Notes on a nanobody against a Streptomyces PqqD family protein

The residue to notice first at this site is a tyrosine on the target. It sits in an edge of strand with acidic residues close by in the sequence, and next to helices that offer valines, alanines, a phenylalanine and a methionine. A binder here meets both greasy and negatively charged surface. The target is a PqqD family protein from Streptomyces, and the binder is a nanobody. Every structure and every ranking below was computed by a prediction model; nothing was measured in an assay.

Target sequence: MGAKIQRSFDVRTDVATGSVLLVKGLDAYELDGVGAKVWTLCDGSNDVDQIADIVSSEYQVDRGVVLNDVTAFVASMLKAGLLEG
Starting nanobody sequence: EVQLVESGGGLVQPGGSLRLSCAASGRTSGIKTMGWYRQAPGKGRELVAGINTFFGGTGYADSVKGRFTISRDNAKNTLYLQMNSLRPEDTAVYYCAFAEEYLPFFREEDFDYWGQGTLVTVSS

Folding the sequences together gives this model.
């Protein structure tokens, strides 16, 4: 029911060995592991709850813990202009 | 609040190694981002490395990639910087910094708490 989370159109995602690189203008930020997975799920198809479901299931981590951290991550990325939703 | 204390600085020969520590105390449960900055004599303060708590995302300055490793011990609220293959250019005061938000580009102005700094001198 929540807003679907999407990567901003001006942010490029480059897949590298073991990680993803987020590029906006001259800025770059590397994510790995769970962070890389969350970022790829921000493709306009999932809200925060759906991302938490997928991540908690895939990594076998408590859903409540994952939801809390995904919510905080998405909020920070929305504020930084890296995500839209 | 959060108080940060750096340690592990000192004099080391080129090619040597040092491990910096940043001990955090106070209300640390809300910290999302941690970083190391350095300031060489006569220069501005620059990012060395940053790390996020849950997702493990890291960033490194190009000048230190492959030589420095940022890590943390969440149980002890301690941030580390392993510095290998040290060069005279790495001479600087090193600062740790913590933030209560995820900071994808580790921008200096967005960090909430700073340590006092620890001096690293690389010289023969």
């Amino acid at each position: 029911m929540g807003a679907k989370i999407q990567r901003s159109f001006d942010v490029r995602t480059d897949v590298a060995t073991g990680s993803v690189l987020l590029v906006k203008g001259l800025d770059a930020y590397e994510l790995d592991g769970v962070g890389a997975k969350v970022w790829t799920l921000c493709d306009g198809s999932n809200d925060v709850d759906q991302i938490a479901d997928i991540v908690s299931s895939e990594y076998q981590v408590d859903r409540g813990v994952v939801l809390n951290d995904v919510t905080a991550f998405v909020a920070s990325m929305l504020k930084a202009g890296l995500l839209e939703g | 609040e959060v108080q940060l204390v750096e340690s592990g600085g000192g004099l080391v020969q080129p090619g040597g190694s040092l491990r910096l520590s940043c001990a955090a105390s106070g209300r640390t449960s809300g910290i999302k981002t941690m970083g190391w900055y350095r300031q060489a004599p006569g220069k501005g303060r620059e990012l060395v490395a940053g790390i996020n708590t849950f997702f493990g995302g890291t960033g490194y300055a190009d000048s230190v990639k492959g030589r420095f490793t940022i890590s943390r011990d969440n149980a002890k609220n301690t941030l580390y910087l392993q510095m290998n293959s040290l060069r005279p250019e790495d001479t600087a005061v090193y600062y740790c910094a913590f933030a209560e938000e995820y900071l994808p580009f580790f921008r200096e102005e967005d960090f909430d708490y700073w340590g006092q700094g620890t001096l690293v001198t690389v010289s023969s």

Residues are numbered sequentially along each chain. The tyrosine is the target's Y29. In the starting model, the nanobody reached it with CDR2 and CDR3. From CDR2, F55 lay against the target's V34, G35, V38, D69, V70 and F73, while F54 touched V34 and D69. From CDR3, Y102 covered A72 and F73, P104 and F105 met Y29 and L82, and R107 formed a salt bridge with D27.

1. The first variant carried two CDR3 substitutions, P104K and F105S. It ranked lower than the starting design. Before the change, P104 packed against the target's Y29, M77 and L82, and F105 against D27, A28, Y29 and L82. The model could not place the new K104 and S105 with confidence. A likely reason is that a charged chain and a small polar one replaced two nonpolar contacts, though the pair cannot be separated.

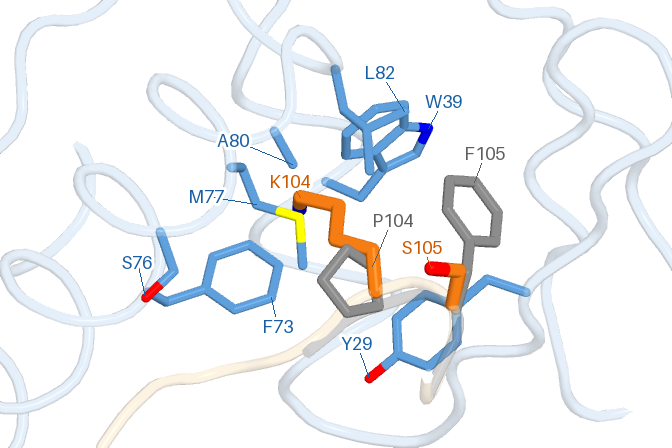
Close-up of P104K and F105S, laid onto the earlier design's pose, near the target's Y29, M77 and L82, with the old side chains gray, the new ones orange and the target's residues blue. Here and below, any dashes link polar atoms that lie close in one sampled model; the description keeps to bonds found in a majority of the models.

2. The next variant, again built on the starting design, combined F105L and F106L in CDR3. It was a poorer predicted binder. F105 had covered D27, A28, Y29 and L82 of the target, and F106 had also packed on Y29. Leucine is nonpolar too, but it has no aromatic ring, and that loss may have mattered beside a tyrosine. Neither leucine was placed reliably, and the test does not say which one cost more.

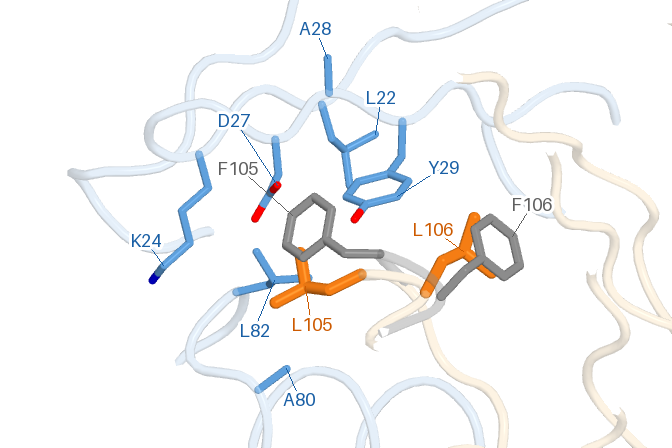
Close-up of F105L and F106L with the target's D27, A28, Y29 and L82.

3. This variant paired G57A in CDR2 with L103I in CDR3. It ranked higher, and both substitutions were carried forward as the best design so far. G57 had only grazed the target's strand from Y29 to D32, whereas A57 packed against L31. I103 kept the same slight contact with Y29 that L103 had made. The added methyl group at 57 is a plausible source of the gain, but the two changes were not tested apart.

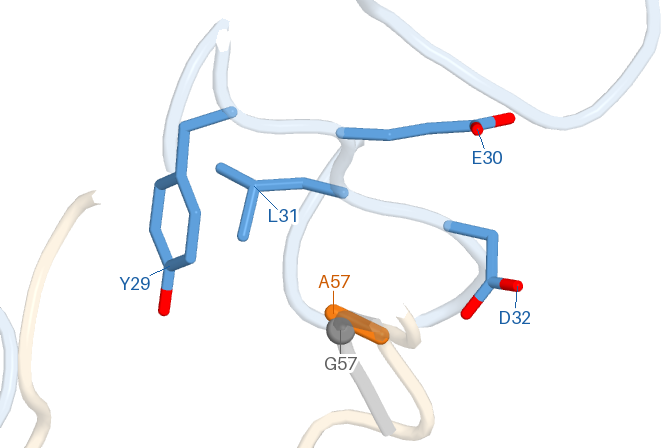
Close-up of G57A with the target's Y29, E30, L31 and D32.

4. A57E then changed that same CDR2 position alone. The variant ranked lower, so A57 stayed. Alanine had been resting on the target's L31, and the model gave no trustworthy position for the glutamate. The probable problem is that a longer, charged side chain suits this spot less well than a small nonpolar one.

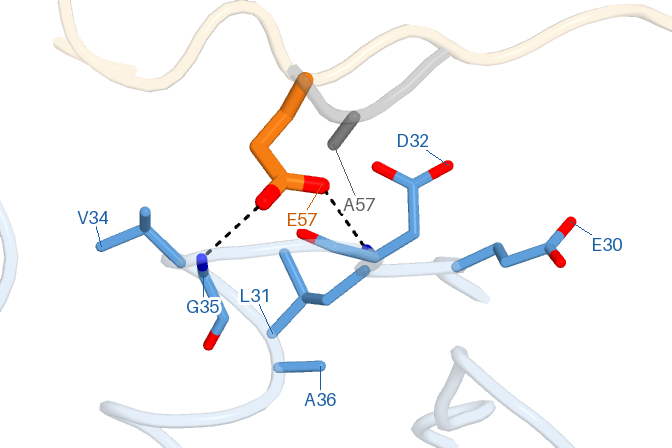
Close-up of A57E with the target's E30, L31, D32 and V34.

5. E101T, at the start of the CDR3 contact region, was tested by itself. It was predicted to be harmful. E101 had formed a salt bridge with the target's K79, while T101 made only a light contact with S76. Threonine carries no charge, so losing the pairing with lysine may account for the drop in this setting.

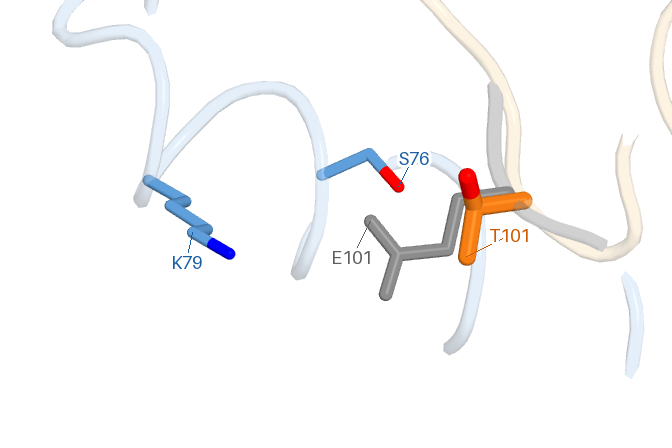
Close-up of E101T with the target's S76 and K79.

6. A57R in CDR2 was combined with F106Y in CDR3. This variant ranked much lower than the best design so far. A57 had packed on the target's L31 and F106 on Y29, and neither replacement could be located with confidence. Arginine might have been expected to suit the nearby acids E30 and D32, yet no such benefit appeared. Its size and charge are one possible cause, but F106Y changed at the same time and could share the blame.

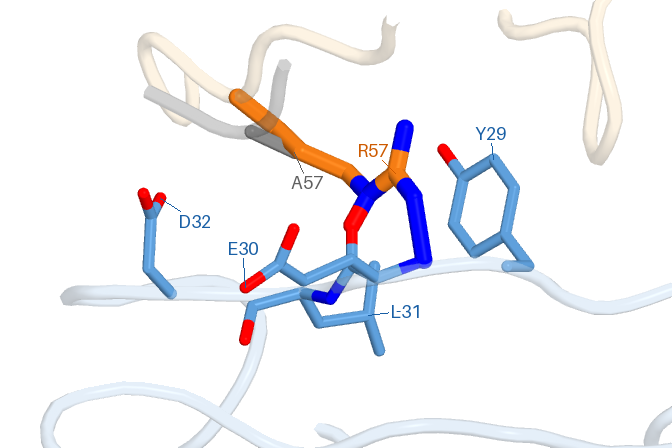
Close-up of A57R with the target's Y29, E30, L31 and D32.

7. F105L returned, this time alongside F106N. The result was a much poorer predicted binder. The two phenylalanines had again covered Y29, with F105 also reaching D27, A28 and L82. Here one aromatic ring gave way to an aliphatic chain and the other to a polar amide, which probably weakened the nonpolar contact. The modelled positions of both new residues were too uncertain to interpret.

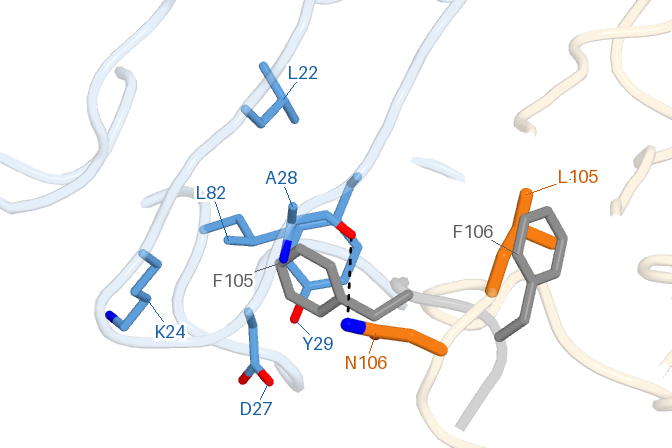
Close-up of F105L and F106N with the target's D27, A28, Y29 and L82.

8. Y102R was a single substitution in CDR3. It was predicted to be strongly harmful. Y102 had packed against A72 and F73 on the target, while its backbone made a hydrogen bond to S76. The model did not settle on a dependable place for R102. Swapping an aromatic ring for a charged chain beside alanine and phenylalanine is a reasonable explanation.

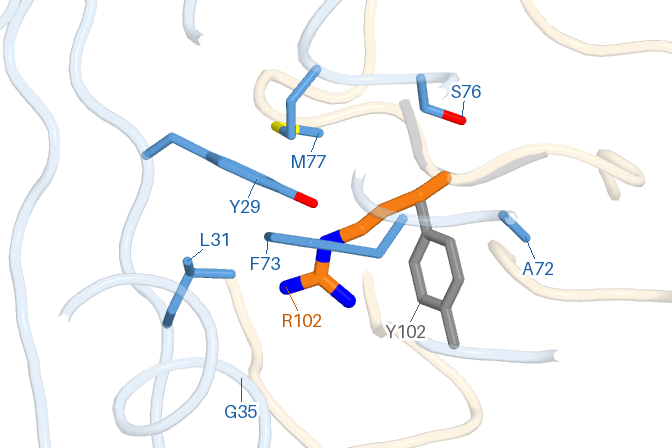
Close-up of Y102R, laid onto the earlier design's pose, with the target's A72, F73 and S76.

9. N52D in CDR2 came together with I103L, which restored the leucine of the starting design. This variant ranked much higher, and it became the best design so far, with A57 retained. The contacts do not readily explain the size of the gain. N52 had made a hydrogen bond to Y29, but D52 only brushed it, and L103 touched Y29 as lightly as I103 had. Elsewhere, the nanobody's F54 gained packing on V34 and V61, and A57 shifted from L31 to Y29. Salt bridges from the nanobody's K32 to D69 and from E101 to K79 disappeared. Credit cannot be divided between the two substitutions.

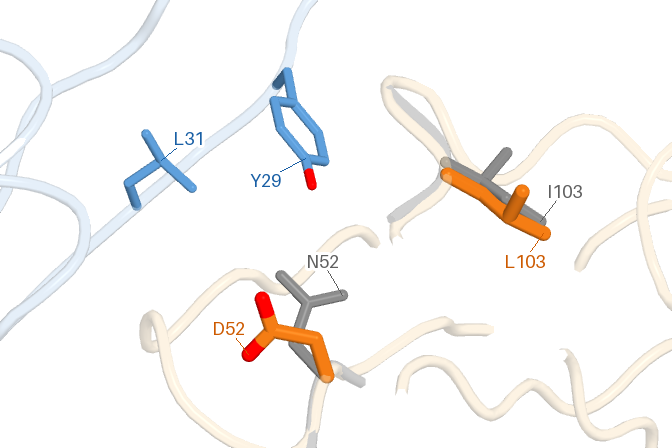
Close-up of N52D and I103L with the target's Y29 and L31.

10. A57G and L103S were tried together on this new background. The variant ranked lower. A57 had packed on Y29, while G57 merely skimmed Y29, E30 and L31, and S103 lost the light touch on Y29 that L103 had made. Some contacts were gained, including a hydrogen bond from D52 to Y29 and a salt bridge from the nanobody's D110 to K79, but they did not rescue the ranking. Less nonpolar surface at the two positions may be the reason.

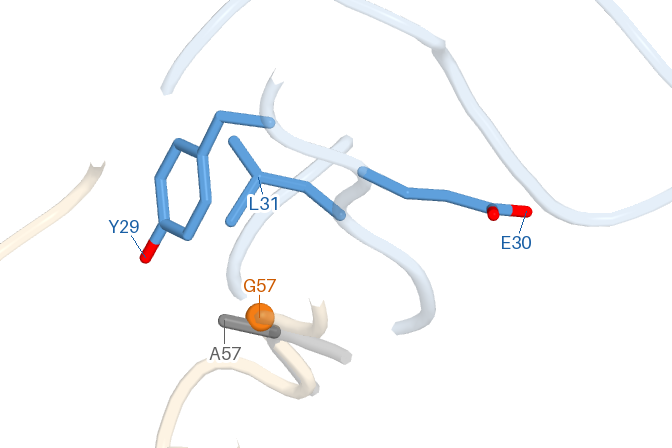
Close-up of A57G with the target's Y29, E30 and L31.

11. E101D and Y102E altered neighboring CDR3 residues. The pair made a much poorer predicted binder. E101 now had only weak contact with S76 and K79, but Y102 was busy: it hydrogen-bonded to D69, packed on A72 and F73, and used its backbone to reach S76. Neither replacement had a reliable pose. Losing the aromatic ring at 102 is a likely contributor, although E101D was never tested alone.

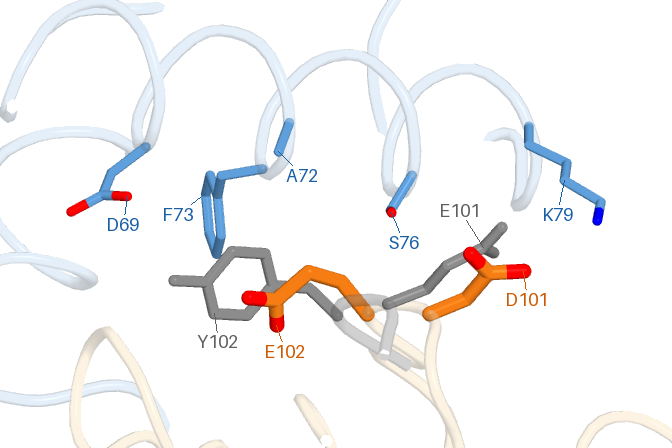
Close-up of Y102E and E101D with the target's D69, A72, F73, S76 and K79.

12. T58S was a small, single substitution in CDR2. It ranked higher and was kept, giving a new best design so far. Both T58 and S58 made the same backbone-to-backbone hydrogen bond with the target's E30. Serine is smaller by one methyl group, but the listed contacts do not show why that was predicted to be helpful.

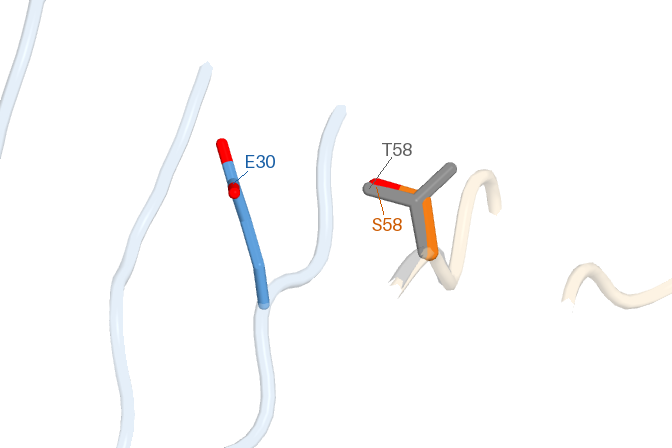
Close-up of T58S with the target's E30.

13. F54Y in CDR2 was joined by P104I in CDR3. The variant ranked much lower. F54 had packed on V34 and D69, and P104 had covered Y29, S76, M77, A80 and L82. Both replacements are fairly conservative, and the model offered no firm pose for either, so the contacts leave the cause open.

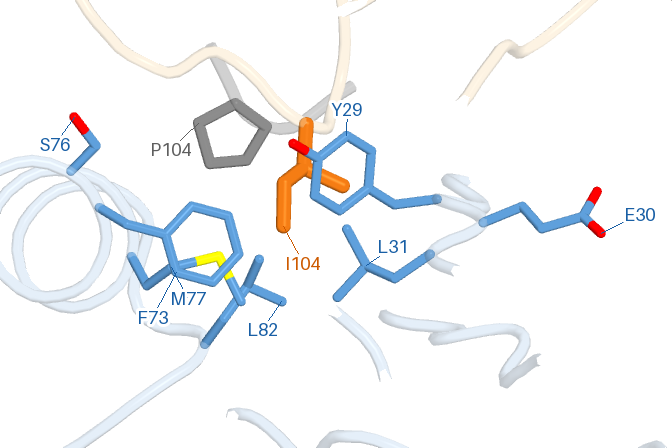
Close-up of P104I, laid onto the earlier design's pose, with the target's Y29, S76, M77 and L82.

14. F55V and F105K changed one phenylalanine in each loop. Together they were predicted to be very harmful. F55 had been in contact with V34, G35, V38, D69, V70 and F73, and F105 with D27, A28, Y29 and L82. Valine is much smaller than phenylalanine, and lysine brings a charge, so lost nonpolar packing is the likely cause. The share owed to each remains unknown.

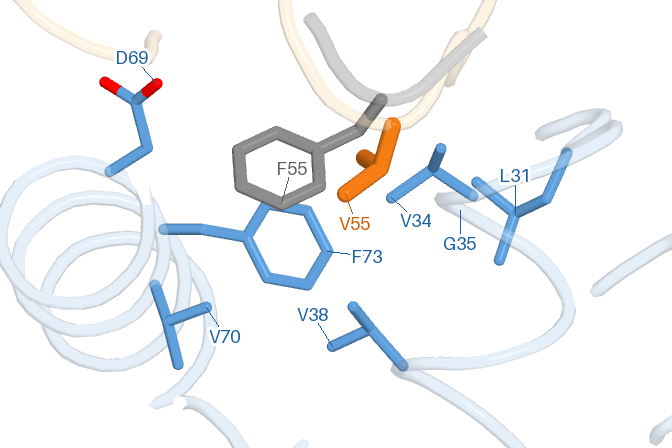
Close-up of F55V with the target's V34, V38, D69, V70 and F73.

15. F54L and Y102D were combined next. This too ranked far below the best design so far. F54 had rested on V34 and D69, and Y102 had packed on A72 and F73 while hydrogen-bonding to D69. The replacements had no dependable placement. Both aromatic rings were gone, and a small acid at 102 is a poor substitute for nonpolar cover, but the two effects were not isolated.

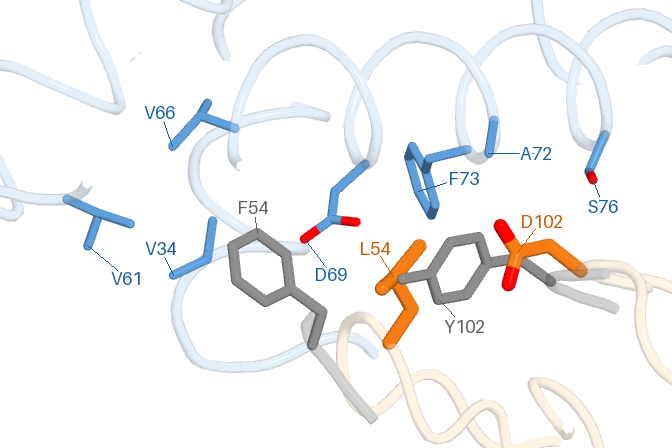
Close-up of Y102D and F54L with the target's V34, D69, A72, F73 and S76.

16. F55E tested position 55 alone. The variant was a much poorer predicted binder. F55 had been surrounded by V34, V38, V70 and F73, with D69 also in reach, and E55 could not be placed with confidence. Putting a negative charge among those nonpolar side chains probably explains the loss.

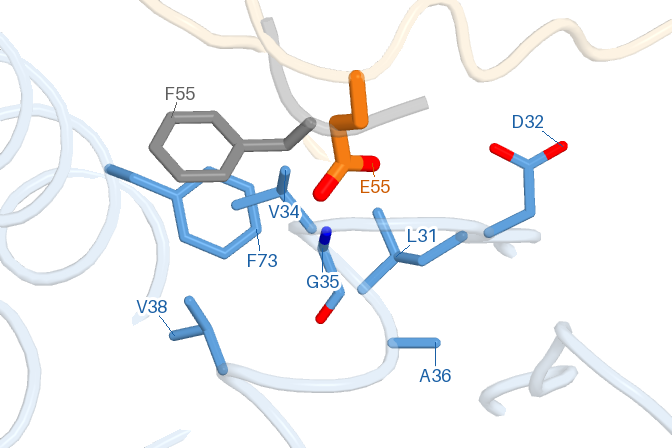
Close-up of F55E, laid onto the earlier design's pose, with the target's V34, G35, V38 and F73.

The overall best was therefore the design that came out of T58S. It differs from the start by N52D, G57A and T58S, has leucine at 103 as the start did, and ranked much higher than the start.

Final nanobody sequence: EVQLVESGGGLVQPGGSLRLSCAASGRTSGIKTMGWYRQAPGKGRELVAGIDTFFGASGYADSVKGRFTISRDNAKNTLYLQMNSLRPEDTAVYYCAFAEEYLPFFREEDFDYWGQGTLVTVSS

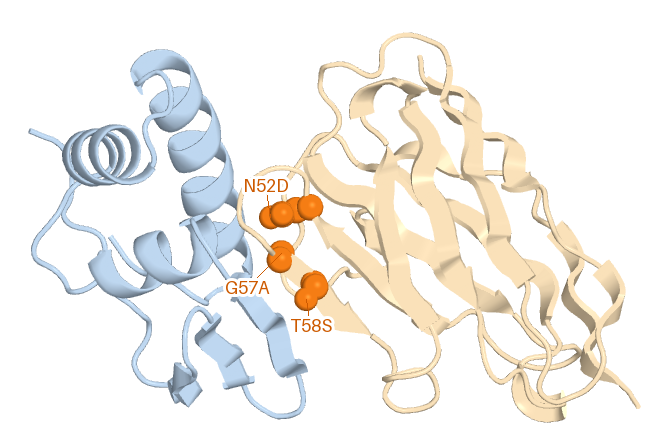
The whole final complex, with the target pale blue, the binder pale orange and the side chains that differ from the start shown as orange spheres.

What this target wants from a binder, as far as the predictions go, is aromatic cover in two places. F55 in CDR2 fills the nonpolar patch around V34, V38, V70 and F73, and a charge there was strongly disfavored on its own. Y102 in CDR3 covers A72 and F73, and arginine alone was strongly disfavored; the acids tried there also failed, but in pairs. Around Y29, the predictions favor keeping F105 and F106, with P104 beside them, and F54 on V34. The evidence for those four is weaker, because every substitution at them was tested alongside another.

Position 57 favors something small and nonpolar. Glutamate alone ranked lower than alanine, while arginine and glycine also lost in combinations. Serine at 58 was favored over threonine, and its backbone bond to E30 was unchanged. Aspartate at 52 arrived with a large predicted gain, but leucine at 103 came with it. The salt bridge from E101 to K79 looked useful when threonine replaced the glutamate, yet the design improved later without it, so it seems optional. R107 pairs with D27 in the final model, a sensible match of charges that was never tested by substitution. The main thing to avoid is placing charged or small polar side chains where the aromatic residues meet the helices.